# Nanobody mutations at a GNAT acetyltransferase interface

A tryptophan on a β-strand marks this site on a GNAT acetyltransferase from Lachnospiraceae, and the starting nanobody surrounds it with CDR1 and CDR3. All structures and binding changes here are computed predictions, not laboratory measurements.

Target: MLTYDDALNMNYYKKTTFSGWMENMRFKITKDTSDDGEDIFHAWIWQGPYIFDLVPAEKKIEHTEPFTEDGRKATVDWINKEFDSHLDLYGKKVCR

Starting nanobody: EVQLVESGGGVVQPGGSLRLSCAASGSTFSELVLYWYRQAAGIERELIATIEPDGSTDYVDSVKGRFTISRDNSENTMYLQMNSLRAEDTGLYYCAATLQEGYLTTDYWGQGTLVTVSS

A model of the two together, with the target as the first chain:
Amino acid sequence: MLTYDDALNMNYYKKTTFSGWMENMRFKITKDTSDDGEDIFHAWIWQGPYIFDLVPAEKKIEHTEPFTEDGRKATVDWINKEFDSHLDLYGKKVCR
Amino acid sequence: EVQLVESGGGVVQPGGSLRLSCAASGSTFSELVLYWYRQAAGIERELIATIEPDGSTDYVDSVKGRFTISRDNSENTMYLQMNSLRAEDTGLYYCAATLQEGYLTTDYWGQGTLVTVSS
Repeated sequence: MLTYDDALNMNYYKKTTFSGWMENMRFKITKDTSDDGEDIFHAWIWQGPYIFDLVPAEKKIEHTEPFTEDGRKATVDWINKEFDSHLDLYGKKVCR
Repeated sequence: EVQLVESGGGVVQPGGSLRLSCAASGSTFSELVLYWYRQAAGIERELIATIEPDGSTDYVDSVKGRFTISRDNSENTMYLQMNSLRAEDTGLYYCAATLQEGYLTTDYWGQGTLVTVSS
């Protein structure tokens, strides 16, 4: 599970993107601008191993939050919730 | 920084074989997840094979039994052995890599090598 400390801090997102991988789930978190001109976190998740640019939009799930500390934590919570809700897609089977 | 350079493409008759190579620069090769993608004209680039740092491989159904992905960490090189080639295998073949550090990933792409299967 991704923790709030595993996710990058607010200053990092001002200049860069967090691209990541948790088991069979890939994800991307970036700073973006809403249609209203407000700063947001924009996040995607998709089934791995595929590289972001080659995954069709309909196979990615999107989420946005305000660009605040609470929004950063809410984005992490969303990623973990989607992971746990779809282990059939994102969880790797333990070989036993 | 990882740089990837493909080689070994060429023209081959149906039923023939080719071996593609992907040379990687840098000291992190053994940590990379490595891929072969291909792109036929007018079609989106598609994943065909993967090989993980531990040597585990996976293939799409259309190439299973005909293609073999392998890696040689001492030479910083990945290979794709292509047997029983068909006309539909024609396209640009791209090497790709993902470096994972904790949860963080970085993706890298090669320039592509052309494979043409025609009589």

Numbering runs sequentially along each chain, not by an antibody scheme. Every mutation is in the binder, and each variant is compared with the baseline, the best design so far.

## Thr50Leu and Tyr103Leu

Thr50 in CDR2 grazes target Pro49. Tyr103 in CDR3 rests against target Leu2, Asp6 and Met22 and hydrogen-bonds to the Met1 and Trp21 backbones. What the pair produces is essentially unaltered predicted binding, so the baseline stays.

Leu50 meets Pro49, while Leu103 retains Asp6, Met22 and the backbone bond to Trp21. The Met1 and Leu2 contacts go, as does binder Tyr37's bond to target Ile51. These may be dispensable, or offset by the new packing.

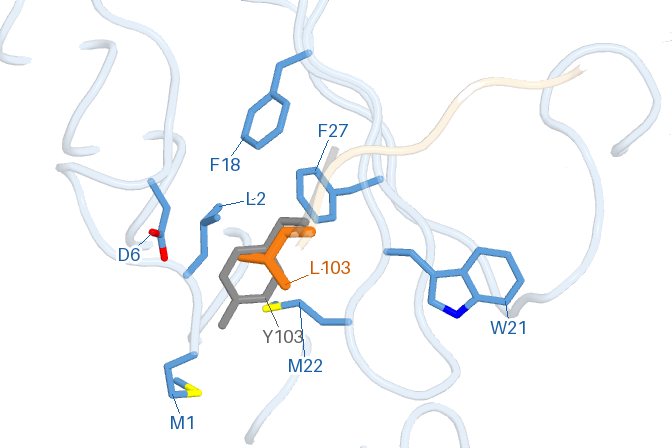
Tyr103Leu, with the old side chain gray, the new one orange, and target residues including Asp6 and Met22 blue. These views use one predicted model apiece and draw its polar contacts as dashes; the text counts only contacts that most of the models share.

## Tyr35Ser and Leu104Arg

Tyr35 in CDR1 contacts target Pro49 and Ile51 and bonds to the Pro49 backbone; Leu104 in CDR3 touches target Phe18. Predicted binding after these mutations: reduced. No reliable pose emerges, but serine is probably too short to replace the ring, and arginine may add its own cost.

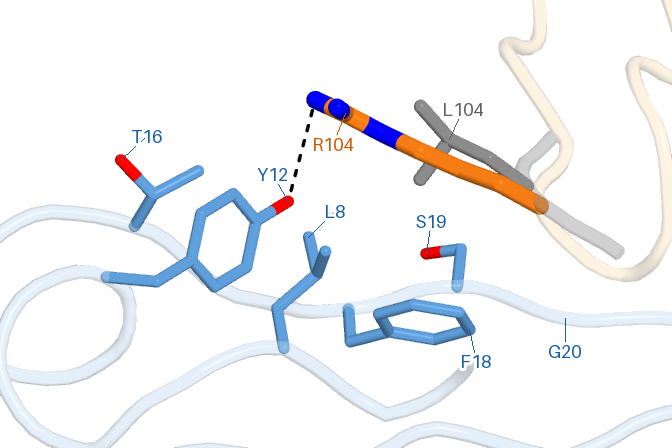
Leu104Arg beside target Tyr12 and Phe18.

## Thr98Tyr and Asp107Asn

In CDR3, Thr98 lies against target Trp21, while Asp107 forms a salt bridge with target Arg26 and touches Ile51. Under this pair, modelled affinity moves sharply downward. The binder's placement is uncertain; crowding at Trp21 and loss of the negative charge are both plausible causes.

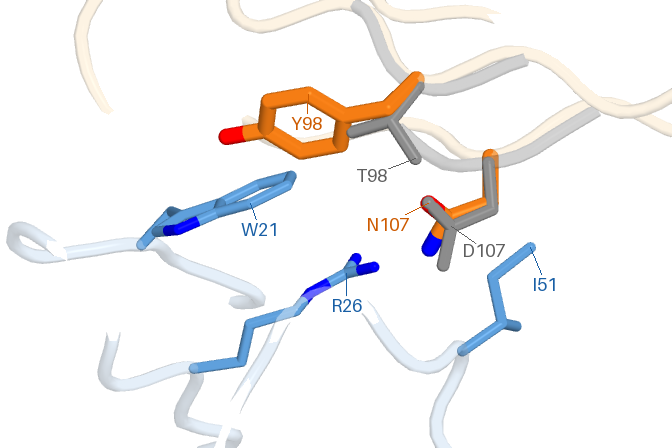
Thr98Tyr and Asp107Asn, overlaid on the baseline pose, with target Trp21 and Arg26.

## Tyr103Phe and Asp107Tyr

Tyr103 bonds to target Met1, and Asp107 pairs with target Arg26. The thing to know about this variant is that it greatly weakens the predicted interaction, leaving no dependable pose. Since position 103 accepts leucine in the first variant, suspicion falls mainly on replacing the small acid with a bulky ring.

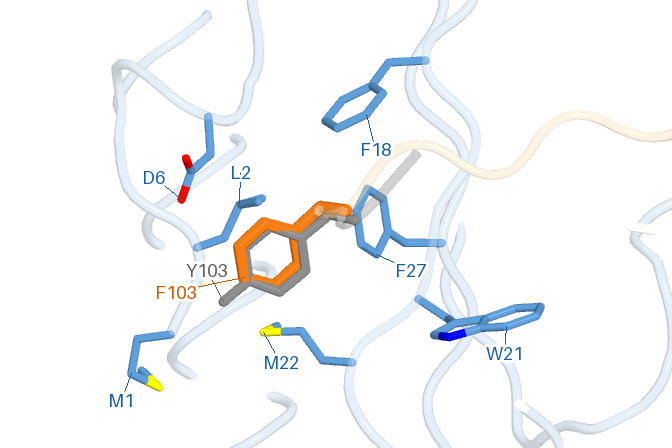
Tyr103Phe among target Met1, Leu2, Asp6 and Met22.

## Tyr35Met and Tyr103Met

These tyrosines bond to the target backbone at Pro49 and Met1, respectively. With both methionines included, the binder is expected to fall far below the baseline. Its contacts cannot be trusted, but methionine offers neither ring nor hydroxyl. Both variants lacking Tyr35 lose ground, suggesting that it matters.

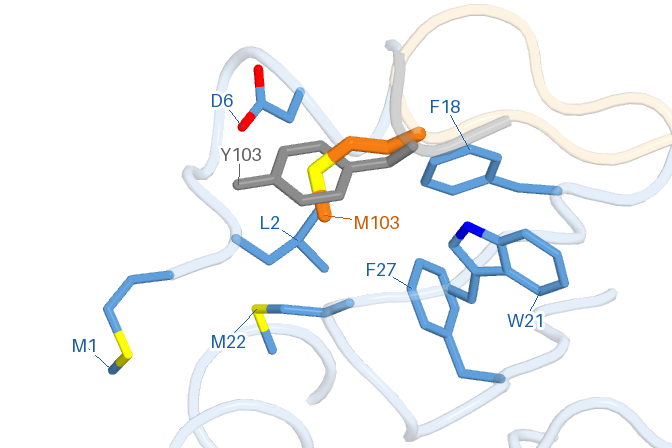
Tyr103Met near target Met1, Asp6 and Met22.

## Tyr103Glu and Thr105Val

Tyr103 touches target Asp6. Thr105 in CDR3 lies against target Gly20 and Trp21, bonding to the Ser19 backbone through both its main chain and its hydroxyl. Computed binding after the exchange: greatly reduced, with no clear pose. Valine keeps threonine's shape without the hydroxyl, and glutamate may repel Asp6, so either could be responsible.

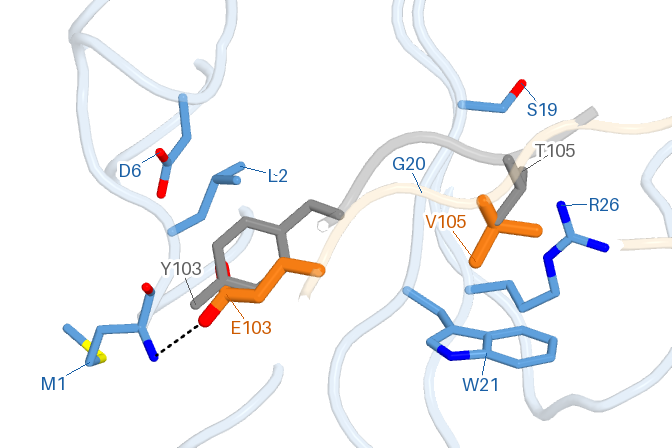
Tyr103Glu and Thr105Val with target Asp6, Ser19 and Trp21.

## Leu104Lys and Thr105Pro

Leu104 and Thr105 follow the target strand from Phe18 to Trp21. Under these mutations, predicted affinity drops steeply, and the binding geometry is unresolved. Proline lacks both an amide hydrogen and a hydroxyl, so it probably disrupts pairing with Ser19; lysine's share is unknown.

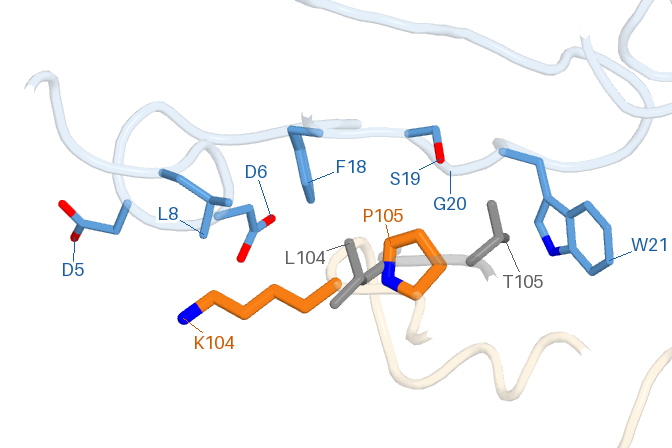
Leu104Lys and Thr105Pro beside target Phe18, Ser19 and Gly20.

## Thr105His and Asp107Leu

Thr105 holds target Ser19, and Asp107 holds target Arg26. The main point is that this pair severely weakens the modelled interaction. No convincing arrangement appears, perhaps because two short polar anchors disappear together.

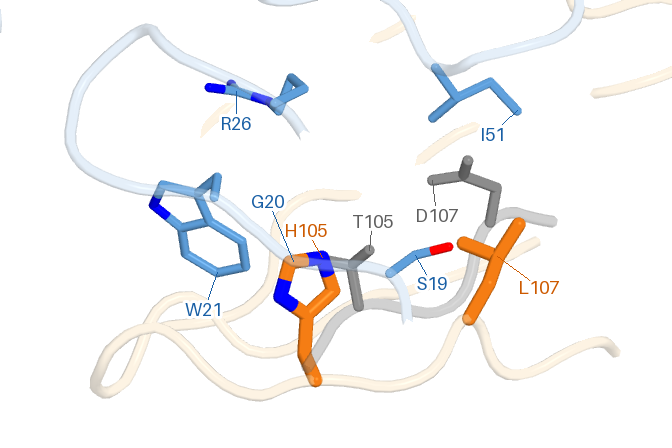
Thr105His and Asp107Leu with target Ser19, Arg26 and Ile51.

## Tyr103Phe and Thr105Lys

The original hydroxyls bond to the target backbone at Met1 and Ser19. As long as both mutations are present, the binder is predicted to trail the baseline badly. The pose is doubtful, but lysine seems too long to replace threonine so close to the strand.

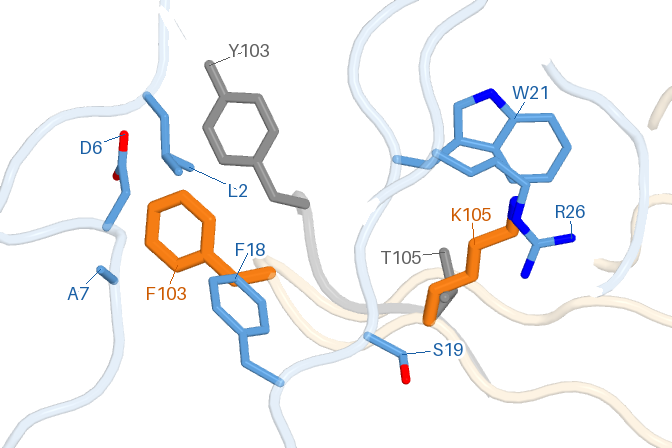
Tyr103Phe and Thr105Lys, superimposed on the baseline pose, with target Asp6 and Ser19.

## Thr98Met and Asp107Glu

Thr98 contacts target Trp21, and Asp107 pairs with target Arg26. What these longer side chains produce is weaker predicted binding, without a trustworthy pose. Keeping the charge is not enough here: the salt bridge may need aspartate's reach, or methionine may crowd Trp21.

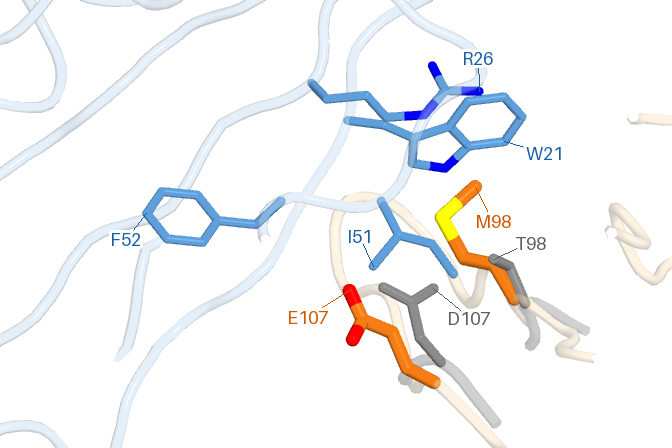
Thr98Met and Asp107Glu near target Trp21, Arg26 and Ile51.

## Tyr103Phe and Thr105Ile

Tyr103 and Thr105 supply hydroxyls to target Met1 and Ser19. Modelled binding after removing both: reduced. Contacts are uncertain, though the loss is smaller than with Phe103 and Lys105, possibly because isoleucine keeps threonine's strand-favoring β-branch.

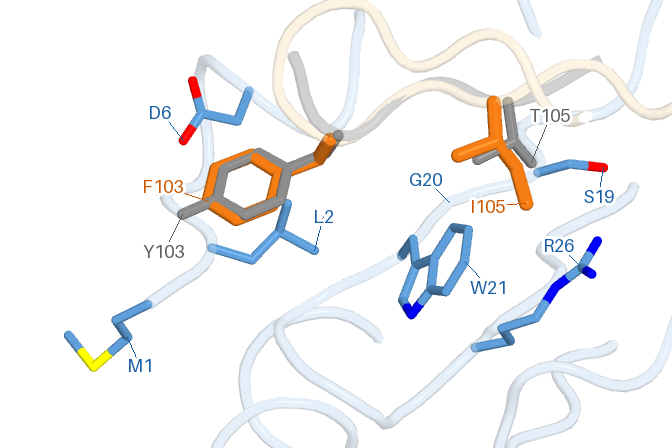
Tyr103Phe and Thr105Ile with target Met1, Ser19 and Trp21.

## Tyr103Asn and Thr105Phe

Tyr103 covers target Leu2 and Met22, while Thr105 sits against target Gly20. Under this pair, computed affinity falls a long way, and no pose is credible. Asparagine probably gives up packing, while phenylalanine may push the paired backbones apart.

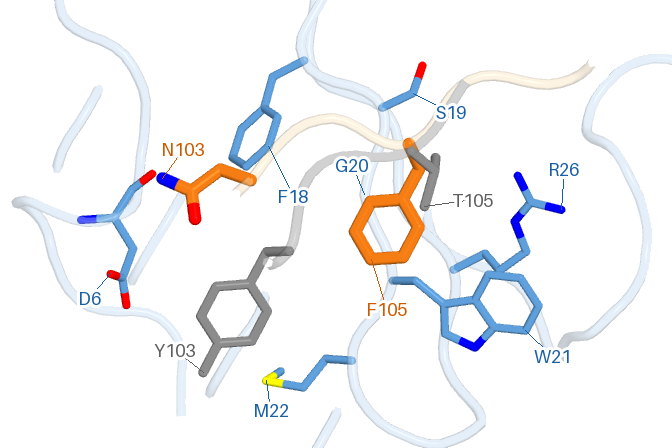
Tyr103Asn and Thr105Phe, placed on the baseline pose, with target Gly20 and Met22.

## Thr105Asp and Asp107Val

Thr105 bonds to target Ser19, and Asp107 balances target Arg26. What matters is that this variant greatly weakens the predicted interaction. Its placement is unreliable, but an acid at 105 apparently cannot make up for the two original side chains. The starting design remains the baseline.

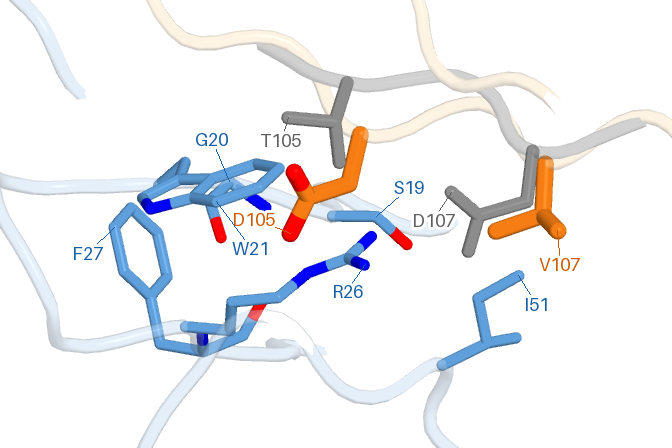
Thr105Asp and Asp107Val, overlaid on the baseline pose, with target Ser19 and Arg26.

## Glu52Phe and Leu104Gln

Glu52 in CDR2 has no consistent target contact, and Leu104 touches target Phe18. With both mutations, the binder is expected to outbind the baseline, and both carry forward.

Phe52 reaches target Pro49 and Arg96, while Gln104 keeps the Phe18 contact. Aromatic rings sit well against proline and arginine, so the added packing is a likely benefit, although neither mutation is tested alone.

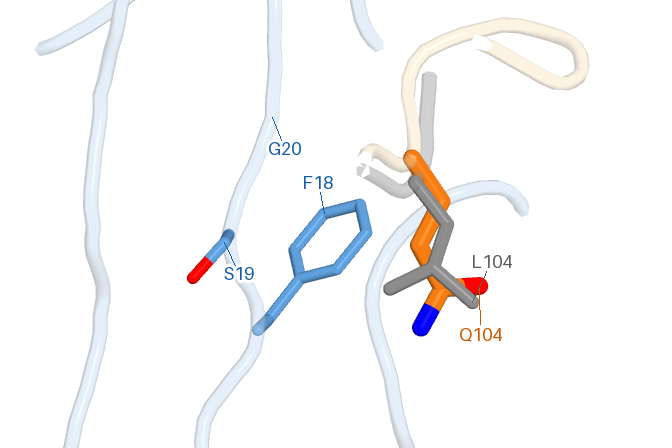
Leu104Gln beside target Phe18, Ser19 and Gly20.

## Phe52Leu and Gln100Lys

Phe52 contacts target Pro49 and Arg96; Gln100 in CDR3 lies against target Trp21 and bonds to its backbone. What this pair produces is tighter predicted binding, making it the new baseline.

Leu52 only brushes target Val94 and Cys95. Lys100 stays against Trp21 but bonds instead to the Cys95 backbone, and binder Val33 also gains contact with Cys95. Engaging the target's C-terminal tail may outweigh the lost aromatic packing.

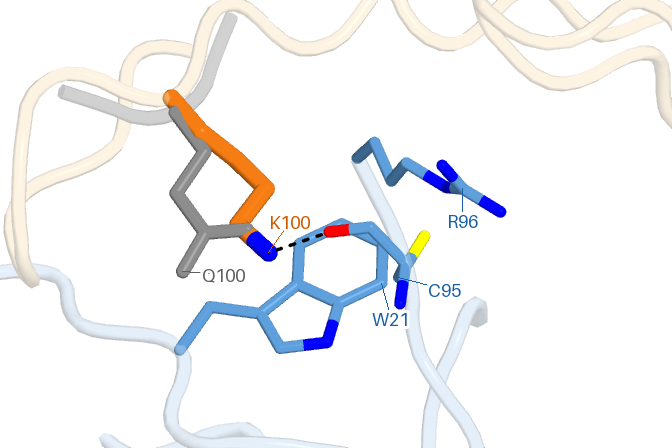
Gln100Lys with target Trp21, Cys95 and Arg96.

## Val33Phe and Thr98Asp

Val33 in CDR1 touches target Trp21 and Cys95, and Thr98 also meets Trp21. Predicted binding after these mutations: greatly reduced, so neither is kept.

Phe33 retains both partners, while Asp98 trades Trp21 for a salt bridge with target Arg26. Binder Tyr35 loses its hold on target Pro49, along with a hydrogen bond it makes to Arg26 in the baseline. The added bulk or charge probably disturbs Tyr35, costing more than the salt bridge returns.

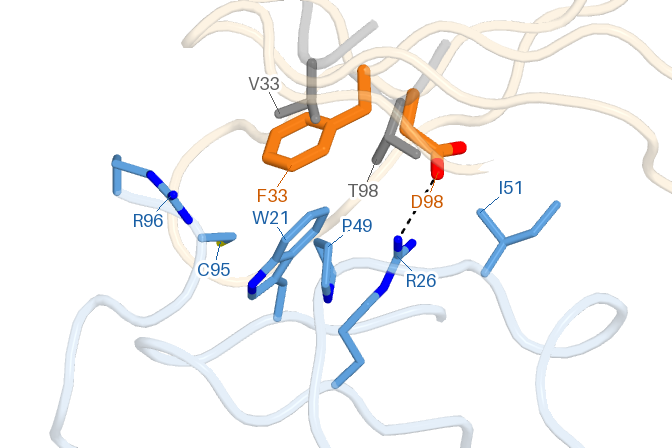
Val33Phe and Thr98Asp among target Trp21, Arg26, Pro49 and Cys95.

## Leu52Phe and Pro53Thr

Leu52 skims target Val94 and Cys95, while its CDR2 neighbor Pro53 has no persistent contact. Under this pair, predicted affinity moves upward, and both mutations are kept.

Phe52 now lies against target Trp21 and Pro49, and binder Thr50 settles onto Pro49. Binder Val33 and Lys100 release Cys95, so that contact appears optional. Thr53 makes no steady contact; replacing proline might help the loop position the ring, but its contribution is not isolated.

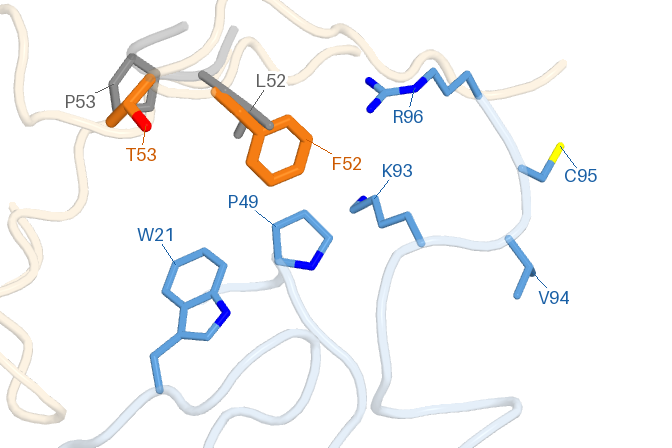
Leu52Phe and Pro53Thr with target Trp21, Pro49 and Cys95.

## Glu52Phe, Pro53Thr, Gln100Lys and Leu104Gln together

The best design carries these four mutations. Its interface is modelled confidently, and its predicted binding is far better than that of the starting nanobody.

Final nanobody: EVQLVESGGGVVQPGGSLRLSCAASGSTFSELVLYWYRQAAGIERELIATIFTDGSTDYVDSVKGRFTISRDNSENTMYLQMNSLRAEDTGLYYCAATLKEGYQTTDYWGQGTLVTVSS

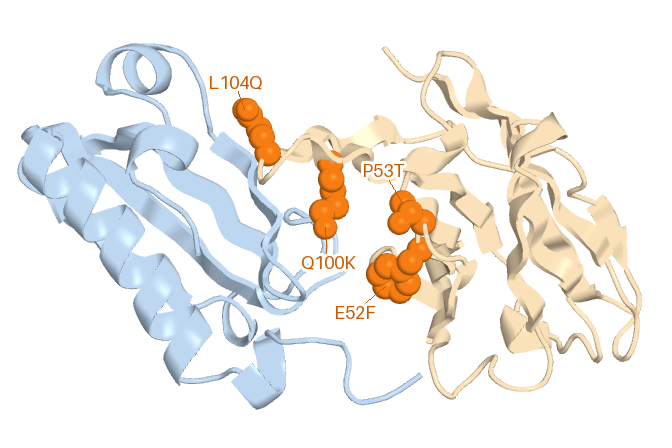
The final complex, with the target pale blue, the binder pale orange, and side chains that differ from the start as orange spheres.

## What the predictions favor

The predictions favor keeping binder Thr105, small and hydroxyl-bearing, against target Ser19; Asp107, a short acid, at target Arg26; and Tyr35, whose ring and hydroxyl engage target Pro49, Ile51 and Arg26. Every variant replacing one of these fares worse, as does every replacement of the compact Thr98 beside target Trp21, though always alongside a second mutation. Framework Tyr37, Arg45, Leu47 and Trp109 cover target Tyr50, Ile51 and Leu54 but remain untested.

Around this core, the favored combination has an aromatic ring at binder position 52 against target Trp21 and Pro49, followed by Thr53. It also places Lys100 along Trp21 and Gln104 against target Phe18, with a hydrogen bond to target Tyr12. Binder position 103 appears to accept tyrosine or leucine with its backbone bond intact.

The predictions argue against crowding Trp21 from binder positions 33 and 98, removing the hydroxyl at 105, neutralizing 107, or gaining a salt bridge at the expense of Tyr35's contacts.